# Recognition of a glutaredoxin domain by a minibinder

The surface covered by the binder centered on a Cys-Pro-Phe-Cys motif, the helix running out of it and the neighboring loops. It belonged to a glutaredoxin domain-containing protein from Actinomycetota, and it mixed exposed nonpolar side chains with backbone polar groups and basic residues.

Target sequence: MWLEVSVNEEQHLSGSTEPTDDLPVADGEVHAIVYWRPGCPFCAMLRAGLRLKRVPFREVNIWHDPEAAAFVRSVARGNETVPTVSVGSVSLVNPSAGEVAALVAAARG

Starting binder, 66 residues: PKSREEELMEEIAAAVTDFFKRRGLDIEKYKRRYGGPRSIYFDLPEEVADDFDRYIERVELDFILN

Co-folded model of the target and the binder:
Amino acid sequence: MWLEVSVNEEQHLSGSTEPTDDLPVADGEVHAIVYWRPGCPFCAMLRAGLRLKRVPFREVNIWHDPEAAAFVRSVARGNETVPTVSVGSVSLVNPSAGEVAALVAAARG
Amino acid sequence: PKSREEELMEEIAAAVTDFFKRRGLDIEKYKRRYGGPRSIYFDLPEEVADDFDRYIERVELDFILN
Repeated sequence: MWLEVSVNEEQHLSGSTEPTDDLPVADGEVHAIVYWRPGCPFCAMLRAGLRLKRVPFREVNIWHDPEAAAFVRSVARGNETVPTVSVGSVSLVNPSAGEVAALVAAARG
Repeated sequence: PKSREEELMEEIAAAVTDFFKRRGLDIEKYKRRYGGPRSIYFDLPEEVADDFDRYIERVELDFILN
């Protein structure tokens, strides 16, 4: 099973779509920036979880964005690990939707 | 009892398996990890990877509308 190790230990702890996101985020609103790539199941799961929790977010596909990929490497110990999430100056590597929700809520004050 | 989020994650996990099964693809052949044990992606041609994400989104949206 493709999820055997990851699901049992980290997916619960811790924690879509292309740019046609159904939950648009207005400029100036505190939101998460989700770095992802196509073919990433944990990216899809995070996106789904954020939508279910109604957490405001934008997405950045690193596949065709060298600057975004470099940013991910800078916060993920040199790896292009996705999903990676930023809220302001804080970054989380492979977080749960709950962790992202909490971070966004804290940043909104 | 399972939370709605847990149910959705289970639906998505099943959809991932189904995606490969419907195409006759061996999921283990495409599975890759980034530099940590908890990070996975599927090394698919761009067109197929885009189809993967669209398929998973459809599953998500169908779940949310119910």

The binder laid two helices across the target's helix, while a strand and adjoining loop met the motif and its surroundings. No affinities were measured: every structure and outcome here is a prediction. Each mutant was built from, and compared with, the best design so far, called the incumbent.

## Met9Tyr + Ile40Tyr

Met9Tyr + Ile40Tyr was favored by the calculation and became the incumbent. In the binder's first helix, Tyr9 kept methionine's contact with target Met45 but reached Gly49 instead of Ala48. On the strand, Tyr40 covered target Pro41 and Phe42, as isoleucine had. Broad rings plausibly suited both the exposed helix surface at a glycine and the target's own rings, though neither mutation was tested alone.

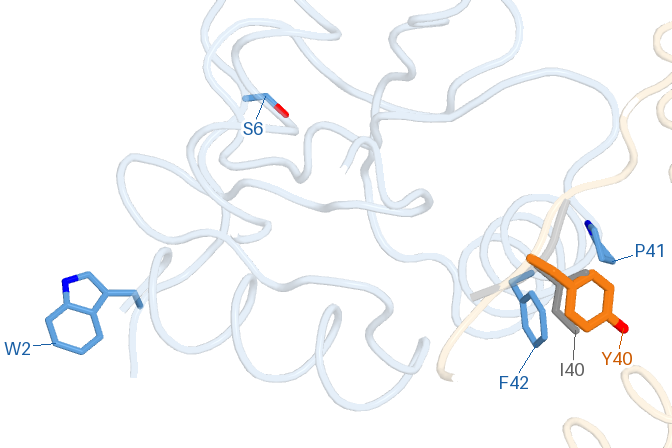
Ile40Tyr near target Pro41 and Phe42, with the old side chain gray, the new one orange and target residues blue. Throughout, dashed lines are the polar contacts of just the one model drawn; a bond that most other predictions lack is treated as absent in the text.

## Ser39Gln + Glu60Met

Computed binding went down with Ser39Gln + Glu60Met, and the incumbent stayed. Binder loop residue Ser39 had touched target Phe42 and hydrogen-bonded to the Val82 backbone; the longer glutamine met only Thr81. In the second helix, Met60 gave up a salt bridge to target Arg51 while adding contact with Met45. The binder also moved, drawing its Leu8 off target Ala48 and Leu52, so the cost may have been widely spread.

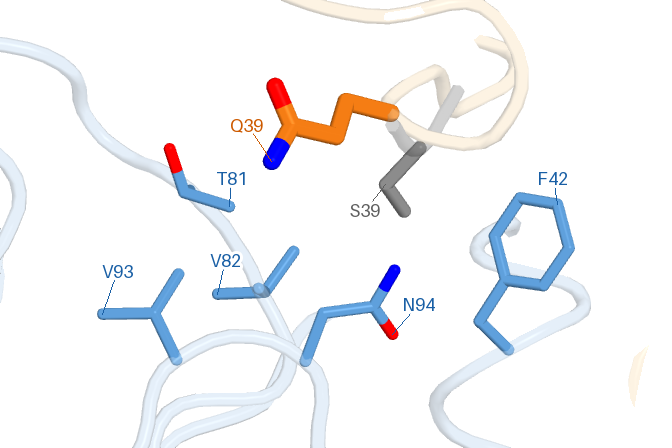
Ser39Gln with target Phe42, Thr81 and Val82.

## Leu8Arg + Glu57Asp

Leu8Arg + Glu57Asp was strongly disfavored by the calculation and was dropped. Leu8, in the binder's first helix, had rested against target Ala48 and Leu52; arginine met Met45 instead, in a displaced complex. Asp57 in the second helix preserved glutamate's salt bridge to target Arg51. Placing a charge against a nonpolar patch therefore seemed the likelier liability.

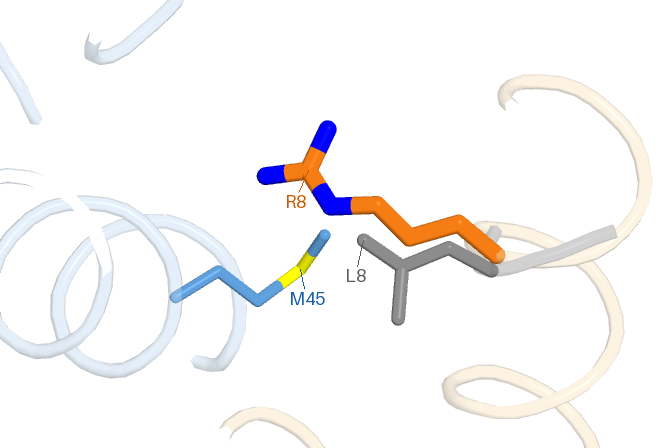
Leu8Arg beside target Met45, with the old binder superposed on the new pose.

## Phe42Tyr + Glu60Gln

Phe42Tyr + Glu60Gln was expected to reduce affinity sharply, leaving the incumbent in place. Binder strand residue 42 retained its backbone hydrogen bond with target Gly39 and its contact with Pro41. Gln60 replaced the salt bridge to target Arg51 with a hydrogen bond and also bonded to the Ala48 backbone. However, binder Phe52 left target Pro41, and binder Ile56 left Ala44. The added hydroxyl may have disturbed nearby packing, although its effect was not isolated.

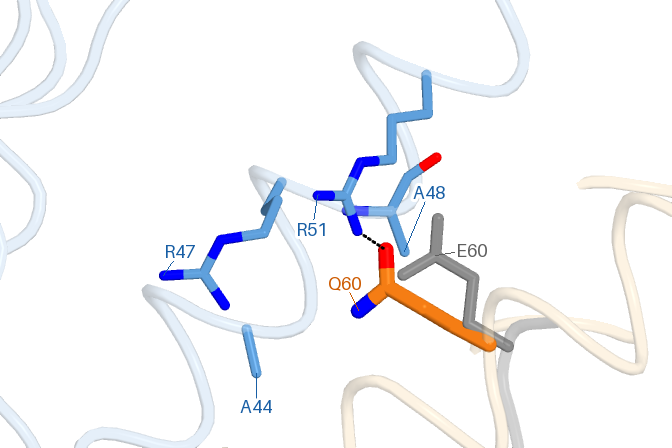
Glu60Gln among target Ala44, Arg47, Ala48 and Arg51.

## Gly36Ser + Glu60Ala

Gly36Ser + Glu60Ala was predicted to be harmful and was not kept. Binder loop position 36 had no persistent target contact in either form. Ala60 touched target Met45 in place of Ala48 and Arg51, and the binder slid, pulling its Leu8 from target Ala48 and Leu52. The contacts did not single out a cause; serine may have restricted a loop shape accessible to glycine.

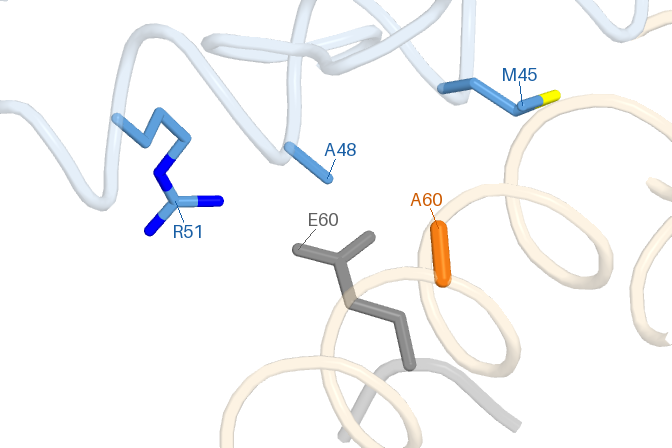
Glu60Ala with target Met45, Ala48 and Arg51.

## Glu5Gln + Tyr9Leu

With Glu5Gln + Tyr9Leu, computed binding fell steeply, and the mutant was discarded. Both positions lay in the binder's first helix. Gln5 still touched target Leu52 but lost the salt bridge to Lys53, while Leu9 kept target Met45 without reaching Gly49. Reduced coverage of the target helix was a plausible cause, perhaps compounded by the missing charge.

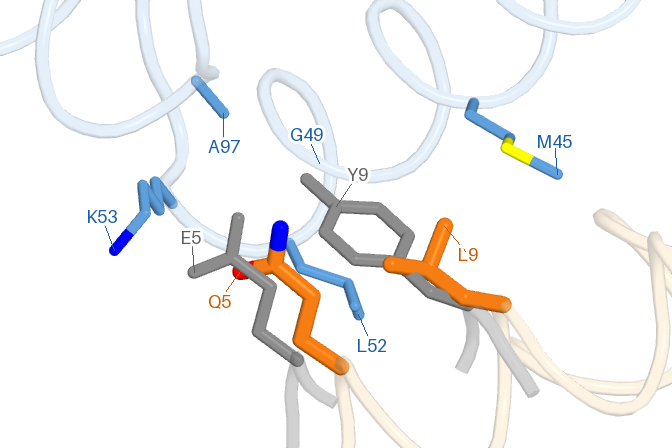
Glu5Gln and Tyr9Leu facing target Met45, Gly49, Leu52 and Lys53.

## Leu8Val + Ala13Glu

The calculation disfavored Leu8Val + Ala13Glu, so the incumbent remained. In the binder's first helix, valine retained leucine's partners, target Ala48 and Leu52. Glu13 pressed against target Met45, which alanine had only grazed, and binder Ile56 lost target Ala44. A carboxylate beside methionine could have been costly, as could valine's shorter reach and weaker preference for helices.

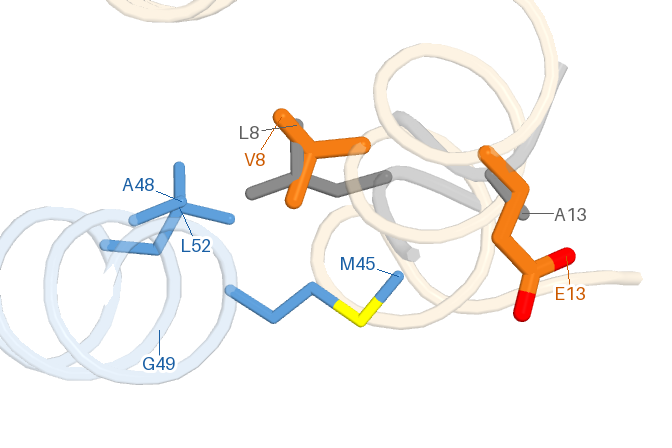
Leu8Val and Ala13Glu opposite target Met45, Ala48 and Leu52.

## Asp50Asn + Glu57Arg

Asp50Asn + Glu57Arg was expected to enhance affinity and took over as the incumbent. Both sites were in the binder's second helix. Residue 50 only brushed target Pro38 before and after. Arg57 exchanged a salt bridge with target Arg51 for direct contact between like charges. Arginines can stack, and the pair of mutations made the binder less acidic, but the contacts offered no clear explanation for the gain.

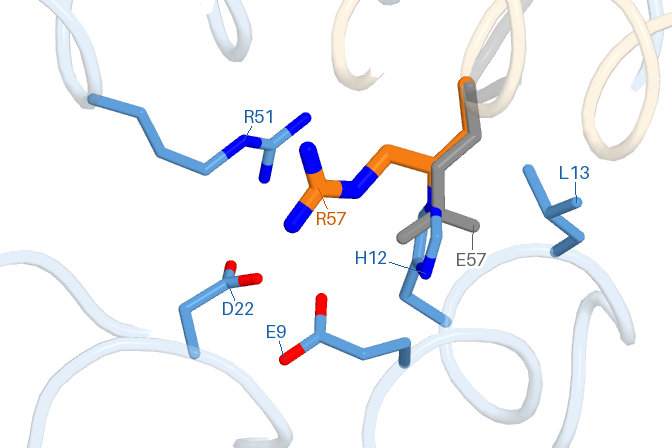
Glu57Arg with target Arg51, Glu9 and Asp22, the old binder overlaid on the new pose.

## Phe52Tyr + Arg58Trp

Phe52Tyr + Arg58Trp was predicted to be very harmful and was set aside. In the binder's second helix, Phe52 had covered target Gly39 and Pro41; tyrosine kept only Gly39. Neighboring Asp53 lost its hydrogen bond to the target Gly39 backbone and its salt bridge to Arg47. Since binder position 58 made no lasting target contact either way, a poorly accommodated hydroxyl at 52 was the more direct suspect.

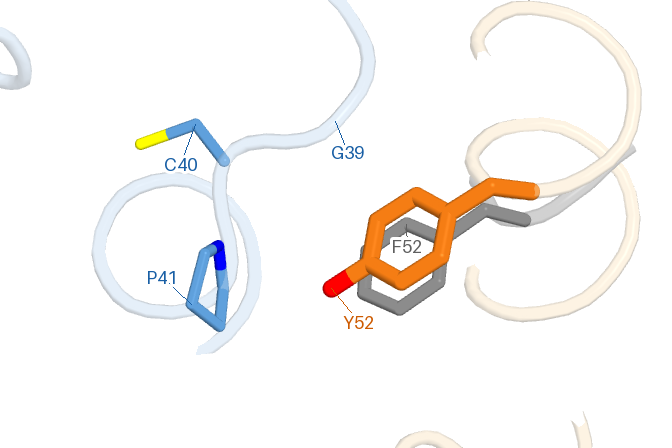
Phe52Tyr beside target Gly39, Cys40 and Pro41.

## Tyr41Arg + Phe52Thr

Tyr41Arg + Phe52Thr was expected to hurt severely and was not carried forward. The mutant could not be placed reliably on the target, so its contacts were unknown. In the incumbent, strand residue Tyr41 had lain against target Arg37 and Cys40, and helix residue Phe52 against Gly39 and Pro41. Losing both rings probably removed much of the nonpolar surface fitted around the motif.

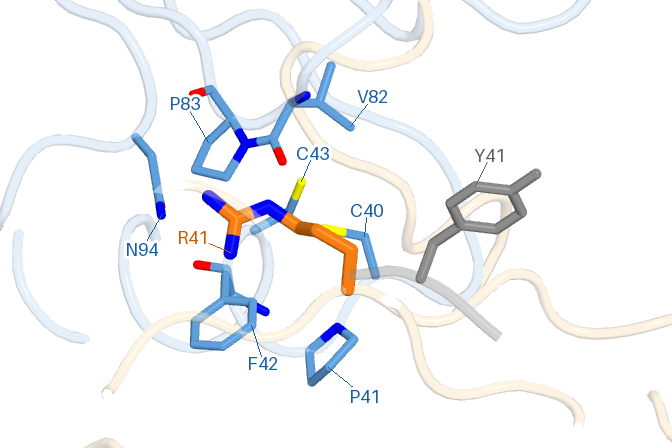
Tyr41Arg near target Cys40, Pro41 and Phe42, with the mutant laid onto the earlier design's pose.

## Gly35Pro + Pro37Ile

Computed binding went up with Gly35Pro + Pro37Ile, which became the incumbent. In the binder loop, Pro35 settled against target Asn79, which glycine had scarcely reached. Position 37, previously without a stable partner, now met target Thr81, Val93 and Asn94. The added packing apparently outweighed the loss of binder Arg38's backbone hydrogen bond to target Asn94, and the relocated proline may have helped shape the loop.

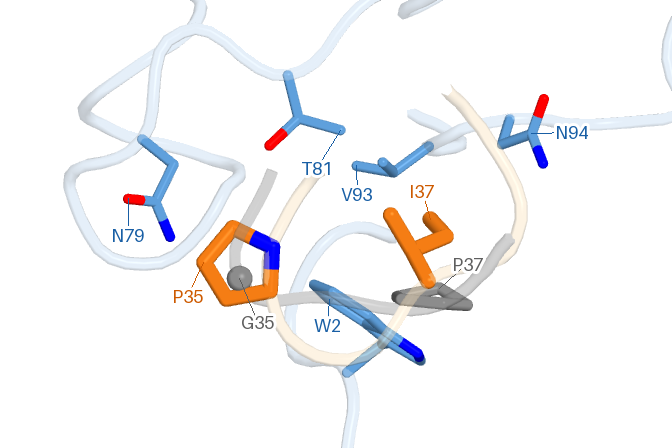
Gly35Pro and Pro37Ile with target Asn79, Thr81, Val93 and Asn94.

## Tyr34Asn + Glu60Ala

Tyr34Asn + Glu60Ala was predicted to be harmless but no improvement, and the incumbent stood. Binder loop residue 34 kept target Thr81 and lost Val82, while Ala60 surrendered the salt bridge to target Arg51. A new backbone hydrogen bond from binder Phe42 to target Arg37 may have compensated. The salt bridge appeared dispensable in this background, cautioning against blaming it alone for earlier losses.

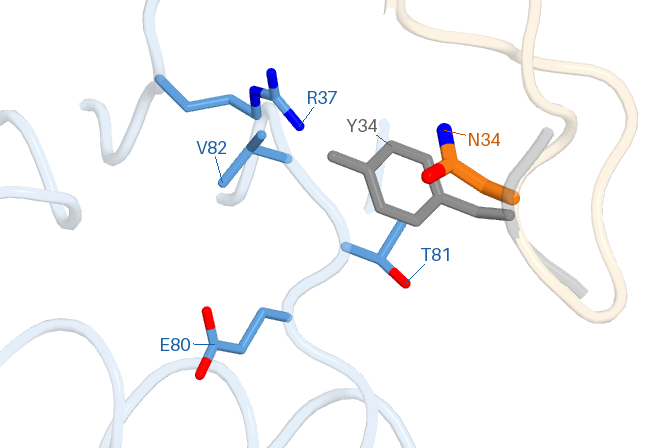
Tyr34Asn near target Glu80, Thr81 and Val82.

## Glu46Arg + Ile56Val

Computed binding hardly changed with Glu46Arg + Ile56Val, which was not adopted. In the binder's second helix, Arg46 kept contact with target Trp63 but lost glutamate's hydrogen bond to His64, and the smaller Val56 only skimmed target Ala44. Binder Arg57 moved from target Arg51 toward Arg47 and formed a salt bridge with target Glu59, possibly offsetting those losses.

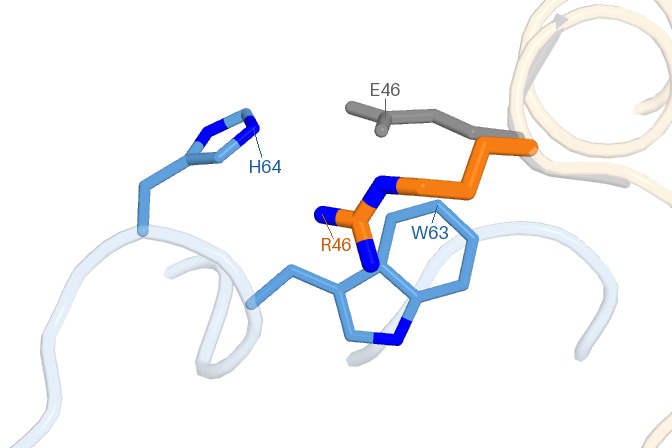
Glu46Arg beside target Trp63 and His64, with the old binder superposed on the new pose.

## Tyr34Gln + Glu60Ala

The calculation was essentially indifferent to Tyr34Gln + Glu60Ala, so the incumbent was retained. Binder Gln34 touched target Thr81 and replaced tyrosine's packing against Val82 with a hydrogen bond to its backbone. Binder Ser39 lost its own bond to that residue, and Ala60 again lacked the salt bridge. Evidently this stretch of target loop could accept polar as well as aromatic partners.

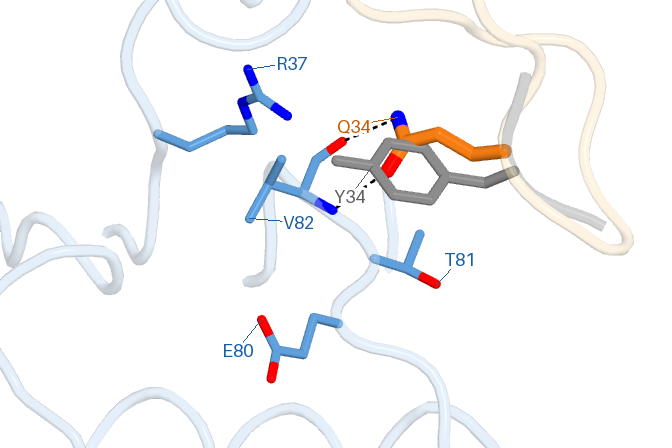
Tyr34Gln with target Glu80, Thr81 and Val82.

## Glu5His + Tyr34Met

Glu5His + Tyr34Met was expected neither to help nor to hurt appreciably, and was not kept. In the binder's first helix, His5 lost the salt bridge to target Lys53 but lay against Gly49, Leu52 and Lys53. Met34 preserved tyrosine's loop contacts with target Thr81 and Val82. Packing seemed able to substitute for charge at position 5, hinting that losing Tyr9 had mattered in Glu5Gln + Tyr9Leu.

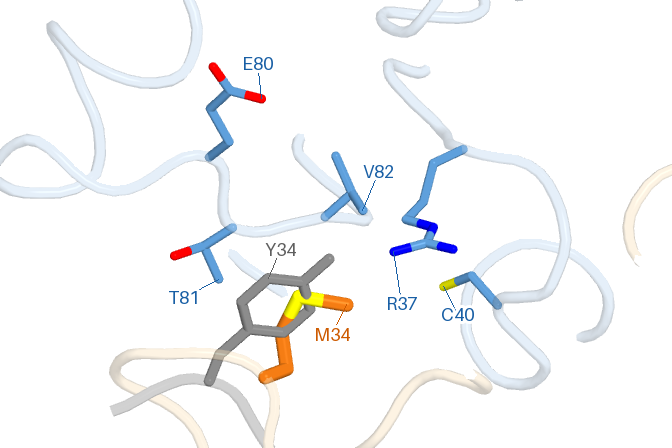
Tyr34Met near target Arg37, Thr81 and Val82.

## Arg38Phe + Leu44Tyr

Arg38Phe + Leu44Tyr was heavily disfavored by the calculation and was rejected. Both binder loop positions had been marginal: Arg38 grazed target Phe42 and Asn94, and Leu44 grazed Trp63. Neither new ring found a firm partner. Meanwhile, binder Tyr34, Pro35 and Ile37 lost target Val82, Asn79 and Val93, respectively, suggesting an indirect disturbance of loop shape.

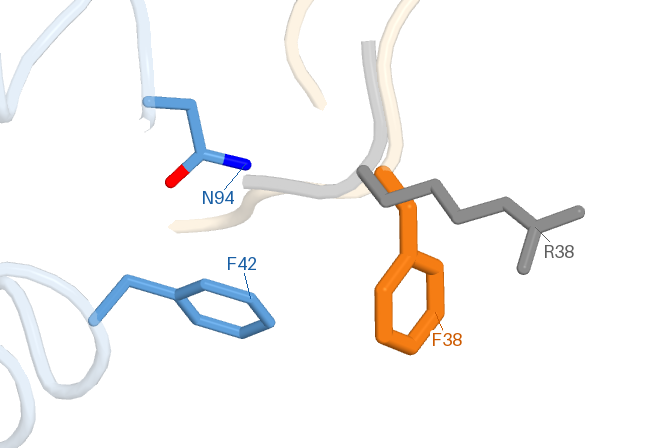
Arg38Phe with target Phe42 and Asn94.

## Phe52Val + Asp53Glu

Phe52Val + Asp53Glu was expected to reduce affinity greatly, and the incumbent held. In the binder's second helix, Val52 lost target Pro41 and scarcely reached Gly39. Glu53 preserved aspartate's interactions with target Pro38, Gly39 and Arg47 and added Trp36. The binder shifted, and its Leu8 left target Ala48. As with the other replacements at 52, loss of phenylalanine's fit was the likely, though unisolated, cause.

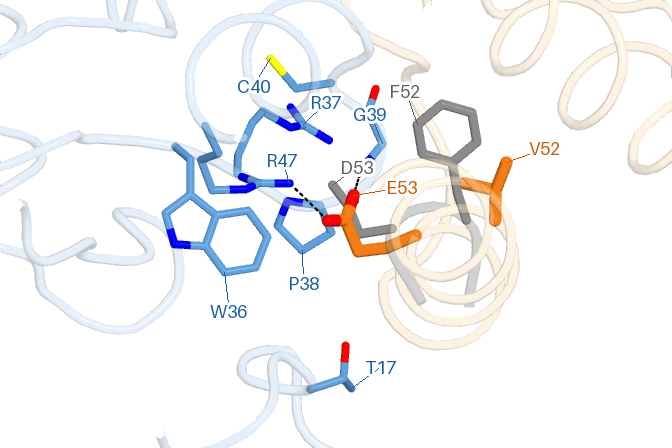
Phe52Val and Asp53Glu around target Pro38, Gly39 and Arg47, with the old binder overlaid on the new pose.

## The resulting design

The best design carried Met9Tyr + Gly35Pro + Pro37Ile + Ile40Tyr + Asp50Asn + Glu57Arg. Its predicted binding was far better than that of the starting binder, and its interface was modelled with confidence.

Final sequence: PKSREEELYEEIAAAVTDFFKRRGLDIEKYKRRYPGIRSYYFDLPEEVANDFDRYIRRVELDFILN

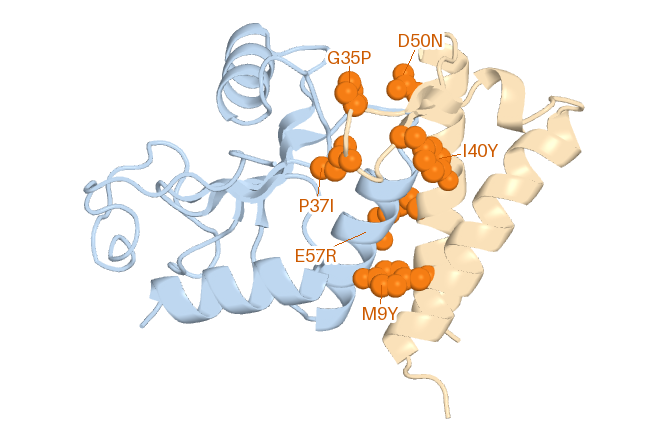
The whole final complex, with the target pale blue, the binder pale orange and side chains differing from the start as orange spheres.

## What the target wants from a binder

The predictions favored close, largely nonpolar coverage, with the caveat that all mutations came in pairs. Around the target's Gly39–Phe42 segment, they favored aromatic binder residues: Tyr40, Tyr41, Phe42 and especially Phe52, supported by Asp53 bonding to target Gly39 and Arg47. Along the target helix, they favored leucine at binder position 8 against Ala48 and Leu52, and tyrosine at 9 over Met45 and Gly49. In the binder loop, Pro35 and the hydrophobic Ile37 together extended coverage to target Asn79, Thr81, Val93 and Asn94, with a small Ser39 alongside.

Binder positions 5, 34, 46, 56 and 60 tolerated certain replacements, and salt bridges to target Arg51 and Lys53 appeared negotiable; even arginine at binder position 57 belonged to a favored pair. The predictions argued against charge at binder positions 8 and 13, added hydroxyls on the rings at 42 and 52, smaller residues at 52, and new aromatic bulk at 38 and 44.